A binder for the O-methyltransferase MSMEG_5073 from Porphyromonas macacae faces a mixed chemical problem. The site is largely helical, with greasy side chains lying among charged and polar ones. Covering the first kind frees them from water, while covering the second costs hydration that new interactions must repay. Every structure and outcome described here is computed, and nothing has been measured.

The target sequence: MINFDAEEAYILQHTDAPEPVLAALERLAHVRLSRPRMISGTLQGRVLKMLVRLLKPKRILELGTYTGYSALCLAEGLPEGGHVDTVECDDEMEDFICHFLRLSPYGRLVTLHLGDALELTHELMSRERYDMVYMDANKREYPAYYKAVMEYLPVGGILVADNTLWDGKLVQDPPPTDAQSVAIMAFNDLVQSDDRVENLILPLRDGLTVIYRVK

The starting minibinder, of 93 residues: GVIEELKEEFEEMSDILDRVQNGEIPPEPGFDYAVQQQKALLELLLNHEDDEEFVDFFLKDPDDDDEDVKELMEMARDLLKQVEEYEEQKKNQ

Backbone model:
């Protein structure tokens, strides 16, 4: 059985629950895929939906589909006519993702694209306007994804990046030298120094950065 | 496997529901939230119990047979009924 400390229970009791089908799919994915924390978590999914409600994007690009759960959370928040394009490089996940999406009424708002996330970012964003981009793919590629997304992201659009605090590693002394940590630190530095954006890191789980394009 | 893990979860929830309903233990923080999450999963399973593609793809490991699935679904039905009785008891209290 799920156990909560008292504050976590209070927060969940005072946050709108996901639609029952999404809640079931989160649990099913956890059990089916041997359930390390492979999905965004209940609260982060609610944050993603809220961002979509506030921004009212016509199109969302997601880099890193994995199970499809976060794509469904984004889709749940979409205004009429909205759509999510999600990118996954692991073609062995296609079958799982397609089955998973079909179980949700929001799945019809999601299109899966298989391929390299950087290449598909250029292909998709050059053809369509994306008001929101969500990054949850290969951490080593975050600086490259940022540069590619910023070529196309319109003024007023947002980029959301997951895992930007990296389990406390980024503040170690001496600094970490592994490729993933170095790339995340480089990404955080790029964003902070970029005068085209305003940004903040929300201290949710392993860090959720929200980046707003001002120019 | 998935079936065995779900059976264990269902048995655990059933035992806790019984003990809370008969006054043996108080519900822990977040218990009602956990019950609702479990209910959502039970309903998903039961709504797709005759969907061979769903069952084969999401539930069955290679060693599982149709009887394993049938047992899981009967446990899911029993637990869903128990959850609904708990919810009704709460409304009348």

All replacements are in the binder. Each trial is built on and compared with the reference, the best design up to that point.

## Trial 1: Positions 53 and 58

What happens when p.Glu53Arg and p.Phe58Leu enter helix 3 together?

Prediction: The pair underperforms in silico. Binder Phe58 lies against the target's Leu28, Phe96, His99, Phe100 and Leu103, whereas the smaller leucine only grazes Leu28. Binder Glu53 hydrogen-bonds to target His99; arginine gives that up and sits near the like charge of target Arg102. Backbone hydrogen bonds made by binder Glu12 and Phe57 also disappear. Lost packing and repulsion are both plausible causes, and neither replacement is kept.

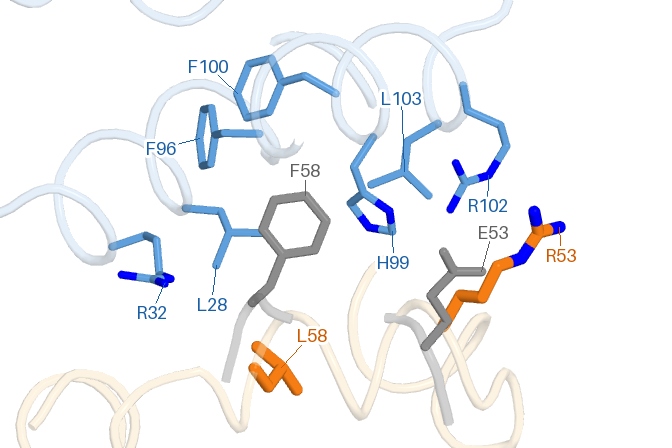
The site of p.Phe58Leu and p.Glu53Arg near target Phe96, His99 and Arg102, with old side chains gray, new ones orange and target residues blue. These views use one predicted model apiece and draw its polar contacts as dashes; the text follows the consensus of the predictions, so the two can differ.

## Trial 2: Position 33

How does p.Tyr33Ile fare in helix 2?

Prediction: The modelled interface improves. Isoleucine retains tyrosine's contacts with target Phe4 and Leu12 and adds Gln13. A compact, branched hydrocarbon may fit this surface better than a long ring ending in a hydroxyl. Ile33 joins the reference.

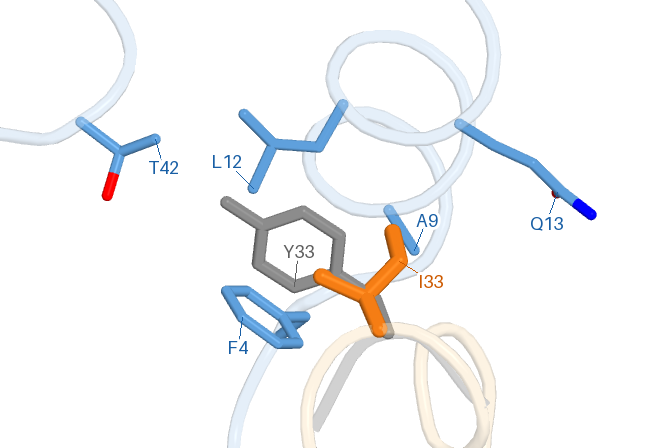
A view of p.Tyr33Ile with target Phe4, Leu12 and Gln13.

## Trial 3: Position 58

What does the larger ring of p.Phe58Trp do in helix 3?

Prediction: The replacement is predicted to be harmless, with no clear gain. Tryptophan covers the same largely nonpolar target patch as phenylalanine and also reaches target Arg32. There seems to be room for either ring, and the reference keeps Phe58.

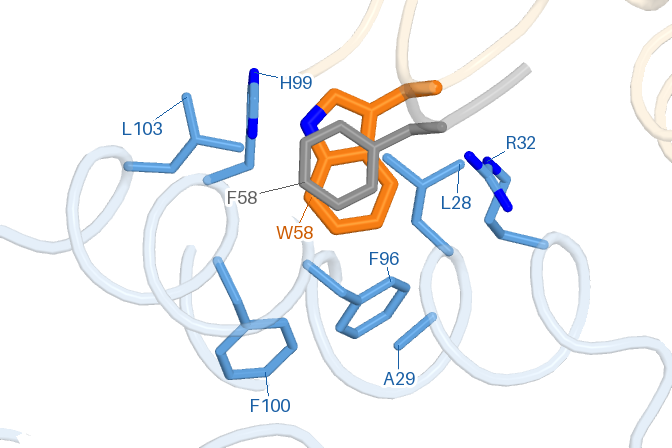
Here p.Phe58Trp appears among target Leu28, Arg32, Phe96 and Phe100.

## Trial 4: Position 34

Does adding a charge to helix 2 with p.Ala34Glu matter?

Prediction: Predicted affinity holds roughly steady. Alanine merely brushes target Ile2 and Phe4, while glutamate touches target Met1 and forms a salt bridge with Arg27. The ion pair may only just repay the water it displaces. Ala34 stays in the reference.

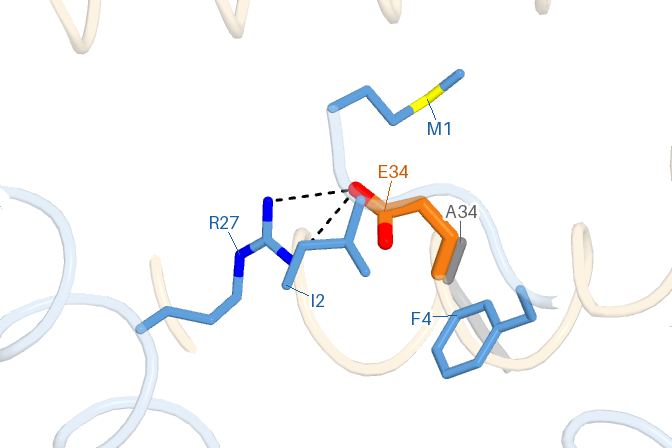
Target Met1, Ile2, Phe4 and Arg27 are drawn around p.Ala34Glu.

## Trial 5: Positions 9, 34 and 58

What follows if p.Glu9Gln in helix 1 accompanies p.Ala34Glu and p.Phe58Trp?

Prediction: This combination outperforms the reference in silico. Binder Glu9 loses its salt bridge to target Arg27 on becoming glutamine, and binder Glu34 forms one instead. Trp58 again reaches target Arg32. Elsewhere, binder Gln37 gains a hydrogen bond to Arg27 and Phe57 settles against Arg32, while Met13 and Leu41 each lose a contact.

Since Glu34 and Trp58 are each neutral alone, one reading is that removing Glu9 spares two acids from competing for one arginine. Gln9 is never tested alone, however, so the credit belongs to the set. All three carry forward.

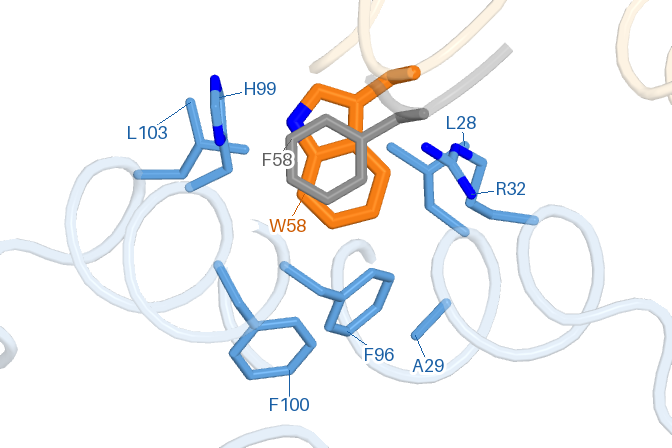
A close-up of p.Phe58Trp beside target Leu28, Arg32, His99 and Leu103.

## Trial 6: Positions 36 and 44

How does helix 2 respond to p.Gln36Tyr and p.Leu44Phe?

Prediction: Predicted affinity rises. Binder Gln36 has no lasting partner, but tyrosine rests on target Ala17 and hydrogen-bonds to the backbone of Pro18. Phenylalanine extends Leu44's contact with target Ala24 to Val21, Leu25 and Leu103, a nonpolar surface well suited to a broad ring. Binder Gln37 gains a hydrogen bond to target Thr42, although Leu41, His48 and Phe57 shed contacts. Either new ring could explain the gain, and both enter the reference.

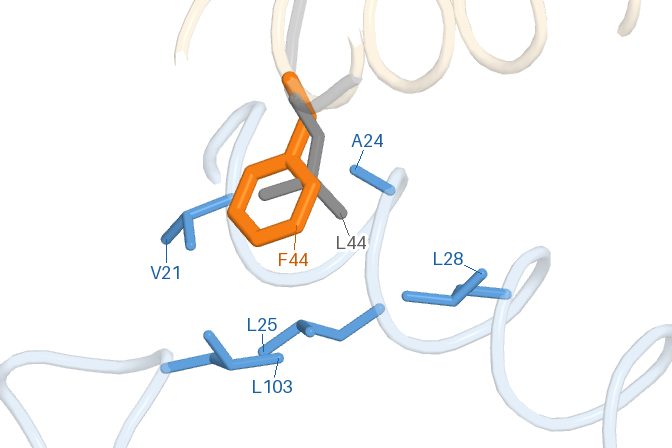
The surroundings of p.Leu44Phe include target Val21, Ala24, Leu25 and Leu103.

## Trial 7: Positions 41 and 44

What comes of p.Leu41Met with p.Phe44Lys, both in helix 2?

Prediction: The modelled interface deteriorates sharply. Methionine keeps leucine's contact with target Arg27 and adds Leu28. Lysine hydrogen-bonds to the backbone of target Leu103, but abandons Val21 and Leu25. Putting a charge on a greasy surface is the likelier cause, though the replacements are not separated. Both are dropped.

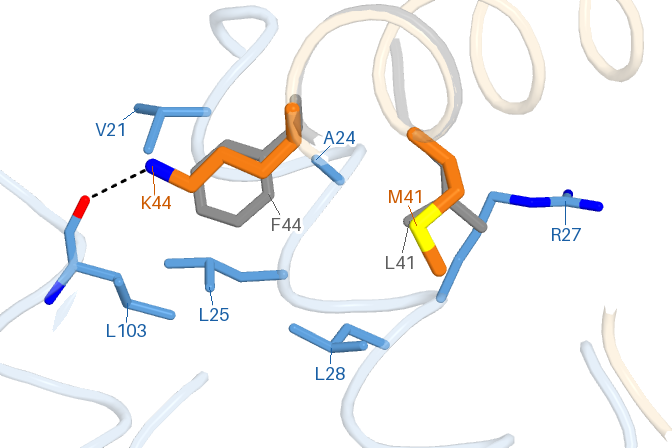
Both p.Phe44Lys and p.Leu41Met are shown with target Val21, Leu25, Arg27 and Leu103.

## Trial 8: Positions 5 and 37

What is the effect of p.Glu5Arg in helix 1 plus p.Gln37Gly in helix 2?

Prediction: Together they are predicted to be helpful. Binder Glu5 simply touches target Val31, whereas arginine hydrogen-bonds to that residue's backbone and meets Ser34. Glycine surrenders glutamine's side-chain hydrogen bonds to target Arg27 and Thr42, but bonds to Arg27 through its own backbone. Binder Glu34 gains a further salt bridge, to target Arg37. Removing a side chain may let the helix sit closer, though Arg5 could equally account for the gain. Both carry forward.

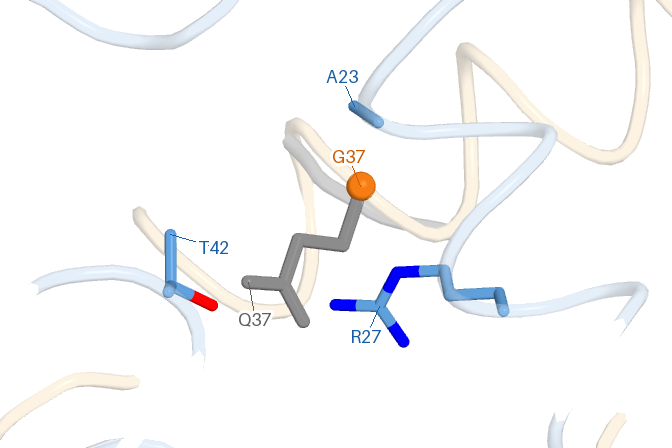
Target Ala23, Arg27 and Thr42 frame p.Gln37Gly.

## Trial 9: Position 57

What does a hydroxyl contribute when p.Phe57Tyr enters helix 3?

Prediction: In silico, the variant performs about as well as the reference. Both residues use their backbone to bond to target Arg32, and both lie against Asp95 and His99. Tyrosine adds a hydrogen bond to Asp95 and trades packing against target Phe96 for a bond to its backbone. These bonds may merely replace ones to water. Phe57 remains.

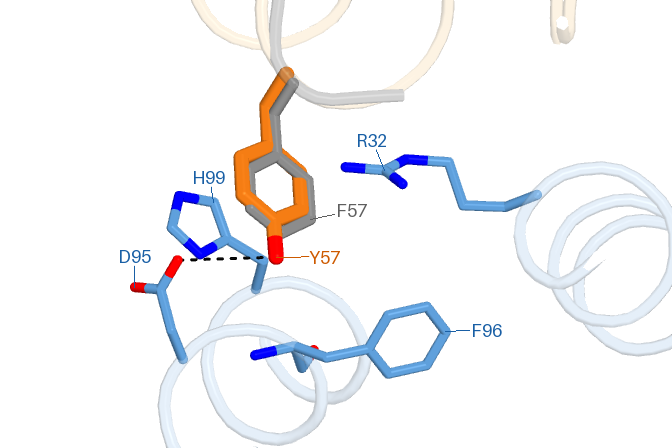
A view of p.Phe57Tyr with target Arg32, Asp95, Phe96 and His99.

## Trial 10: Positions 36, 40 and 44

How do p.Tyr36Phe, p.Ala40Tyr and p.Phe44Val fare along helix 2?

Prediction: Predicted affinity falls steeply. Without its hydroxyl, binder residue 36 loses its hold on target Ala17 and Pro18. Tyr40 touches target Pro20 but loses alanine's contact with Ala24, and Val44 reaches only Ala24. The salt bridge from binder Glu34 to target Arg37 also goes, despite new contacts elsewhere. Bulk in a close-fitting spot and shrinkage over a broad patch may both unsettle the helix. None is retained.

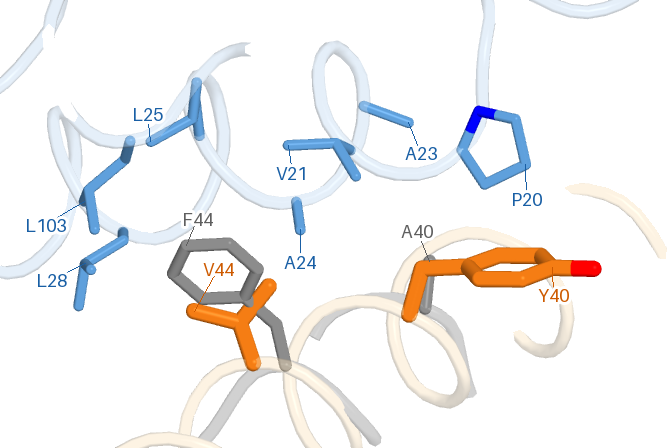
Here p.Phe44Val and p.Ala40Tyr appear with target Pro20, Val21, Ala24 and Leu25.

## Trial 11: Positions 37 and 56

What happens with p.Gly37Ser in helix 2 and p.Asp56Asn in helix 3?

Prediction: The modelled interface is about as good as before. Serine, like glycine, hydrogen-bonds to target Arg27, and binder Gln38 now leans on that arginine. Residue 56 has no persistent target partner in either form. A small side chain seems acceptable at 37, but the reference is unchanged.

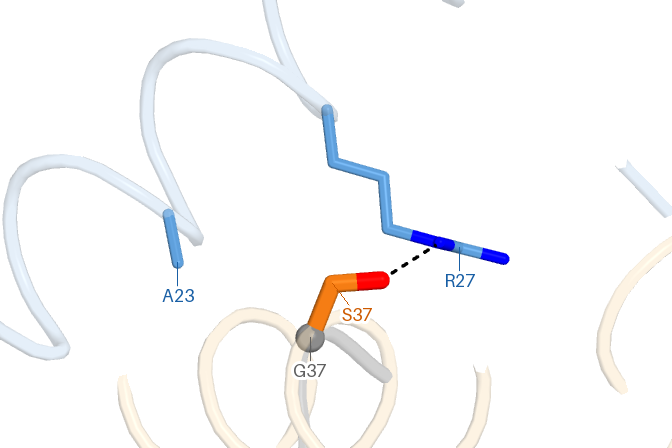
The site of p.Gly37Ser is shown with target Ala23 and Arg27.

## Trial 12: Position 38

Does the less polar side chain of p.Gln38Met make a difference in helix 2?

Prediction: Predicted affinity scarcely moves. Glutamine and methionine both only skim target Arg27, so there is probably little surface to bury here. Gln38 stays.

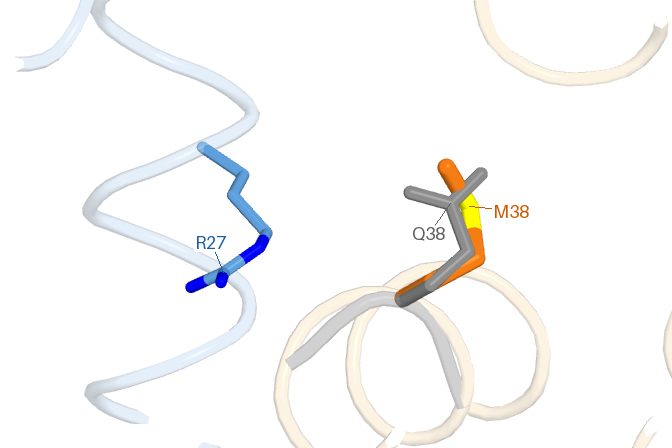
A close-up of p.Gln38Met beside target Arg27.

## Trial 13: Positions 5, 34 and 57

What follows from p.Arg5His, p.Glu34Ala and p.Phe57Leu, one in each of helices 1 to 3?

Prediction: The set is predicted to be very harmful. Histidine touches target Val31 but lacks arginine's bond to its backbone. Alanine forfeits the salt bridges to target Arg27 and Arg37. Leucine keeps the backbone bond to target Arg32 yet loses Asp95 and Phe96, while binder Trp58 leaves target His99. Packing gained elsewhere apparently cannot compensate, and the blame cannot be divided. All are discarded.

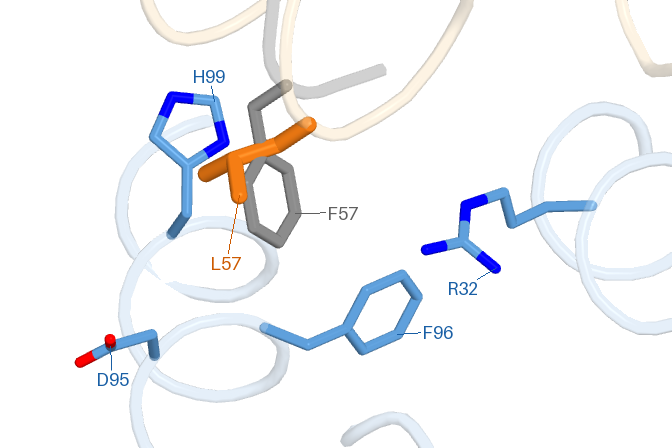
Target Arg32, Asp95, Phe96 and His99 surround p.Phe57Leu.

## Trial 14: Positions 29, 34 and 54

How does the binder take p.Pro29Met in a loop, p.Glu34Tyr in helix 2 and p.Phe54Gln in helix 3?

Prediction: It underperforms badly in silico. Methionine exchanges proline's contact with target Ala6 for Ala9 and Tyr10, and may loosen the loop. Tyr34 finds no stable partner in place of the salt bridges. Gln54 still meets target Leu103 but loses Leu28, offering an amide where a ring covered hydrocarbon. Any of these could contribute, and the reference stands.

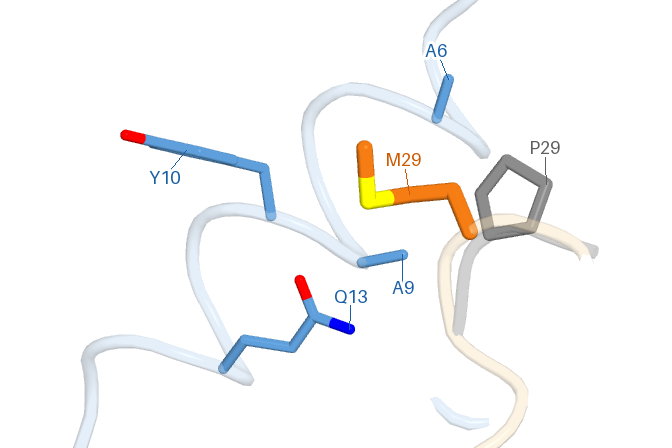
The neighbourhood of p.Pro29Met includes target Ala6, Ala9, Tyr10 and Gln13.

## Trial 15: Positions 2, 37 and 48

What results from p.Val2Tyr in helix 1 with p.Gly37Trp and p.His48Val in helix 2?

Prediction: Predicted affinity falls a long way. Tyr2 adds a hydrogen bond to valine's contact with target Arg32, and Val48 loses histidine's faint touch on target Leu103. Tryptophan meets target Pro18, Ala23, Glu26 and Thr42, but glycine's bond to Arg27 vanishes. The added contacts do not explain the decline; the bulky ring may wedge the helix out of place, though it is not tested alone. None is kept.

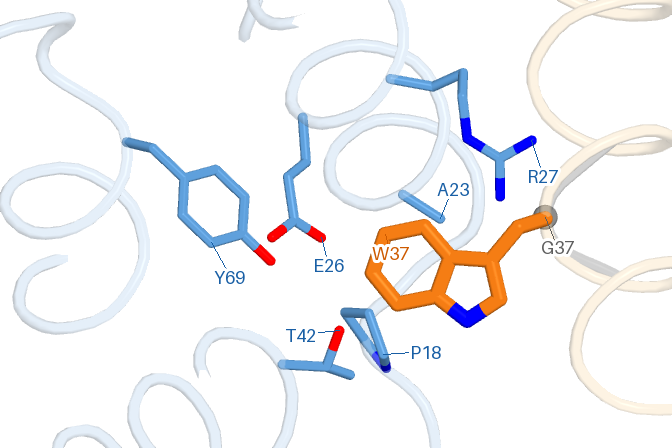
Here p.Gly37Trp is drawn with target Pro18, Ala23, Glu26, Arg27 and Thr42.

## The resulting design

The best design overall comes from trial 8 and carries p.Glu5Arg, p.Glu9Gln, p.Tyr33Ile, p.Ala34Glu, p.Gln36Tyr, p.Gln37Gly, p.Leu44Phe and p.Phe58Trp. It far outperforms the start in silico, and its interface is modelled with confidence.

Its sequence: GVIERLKEQFEEMSDILDRVQNGEIPPEPGFDIEVYGQKALLEFLLNHEDDEEFVDFWLKDPDDDDEDVKELMEMARDLLKQVEEYEEQKKNQ

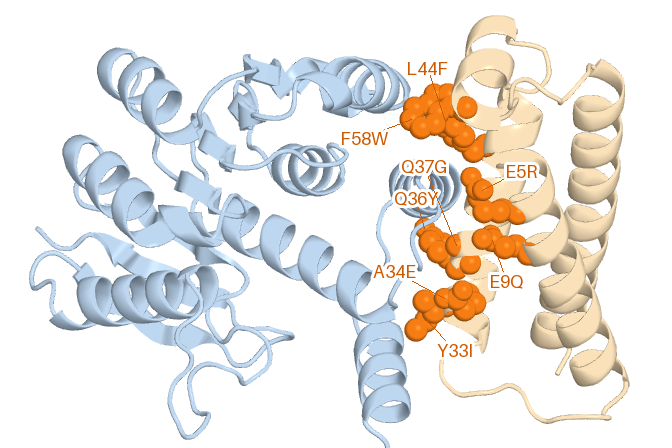
The whole final complex, with the target pale blue, the binder pale orange and side chains that differ from the start as orange spheres.

## What this target wants

The predictions favor aromatic rings at binder positions 44, 54, 57 and 58, covering the target surface from Val21 to Leu28 and from Phe96 to Leu103. Tyrosine serves about as well as phenylalanine at 57, as does tryptophan at 58. Along helix 2 they favor isoleucine at 33, tyrosine at 36 for the target's Pro18 backbone, glycine or serine at 37, and alanine at 40.

The favored polar arrangement places binder Glu34 by target Arg27 and Arg37, with neutral Gln9, while binder Arg5 bonds to the backbone of target Val31.

Designs fare worse in silico when they shrink the rings or swap them for polar chains, put large rings at 37 or 40, remove the acid at 34, or bring a positive charge near target Arg102. These warnings, like most of the gains, come from grouped replacements, so each single-position preference remains an inference.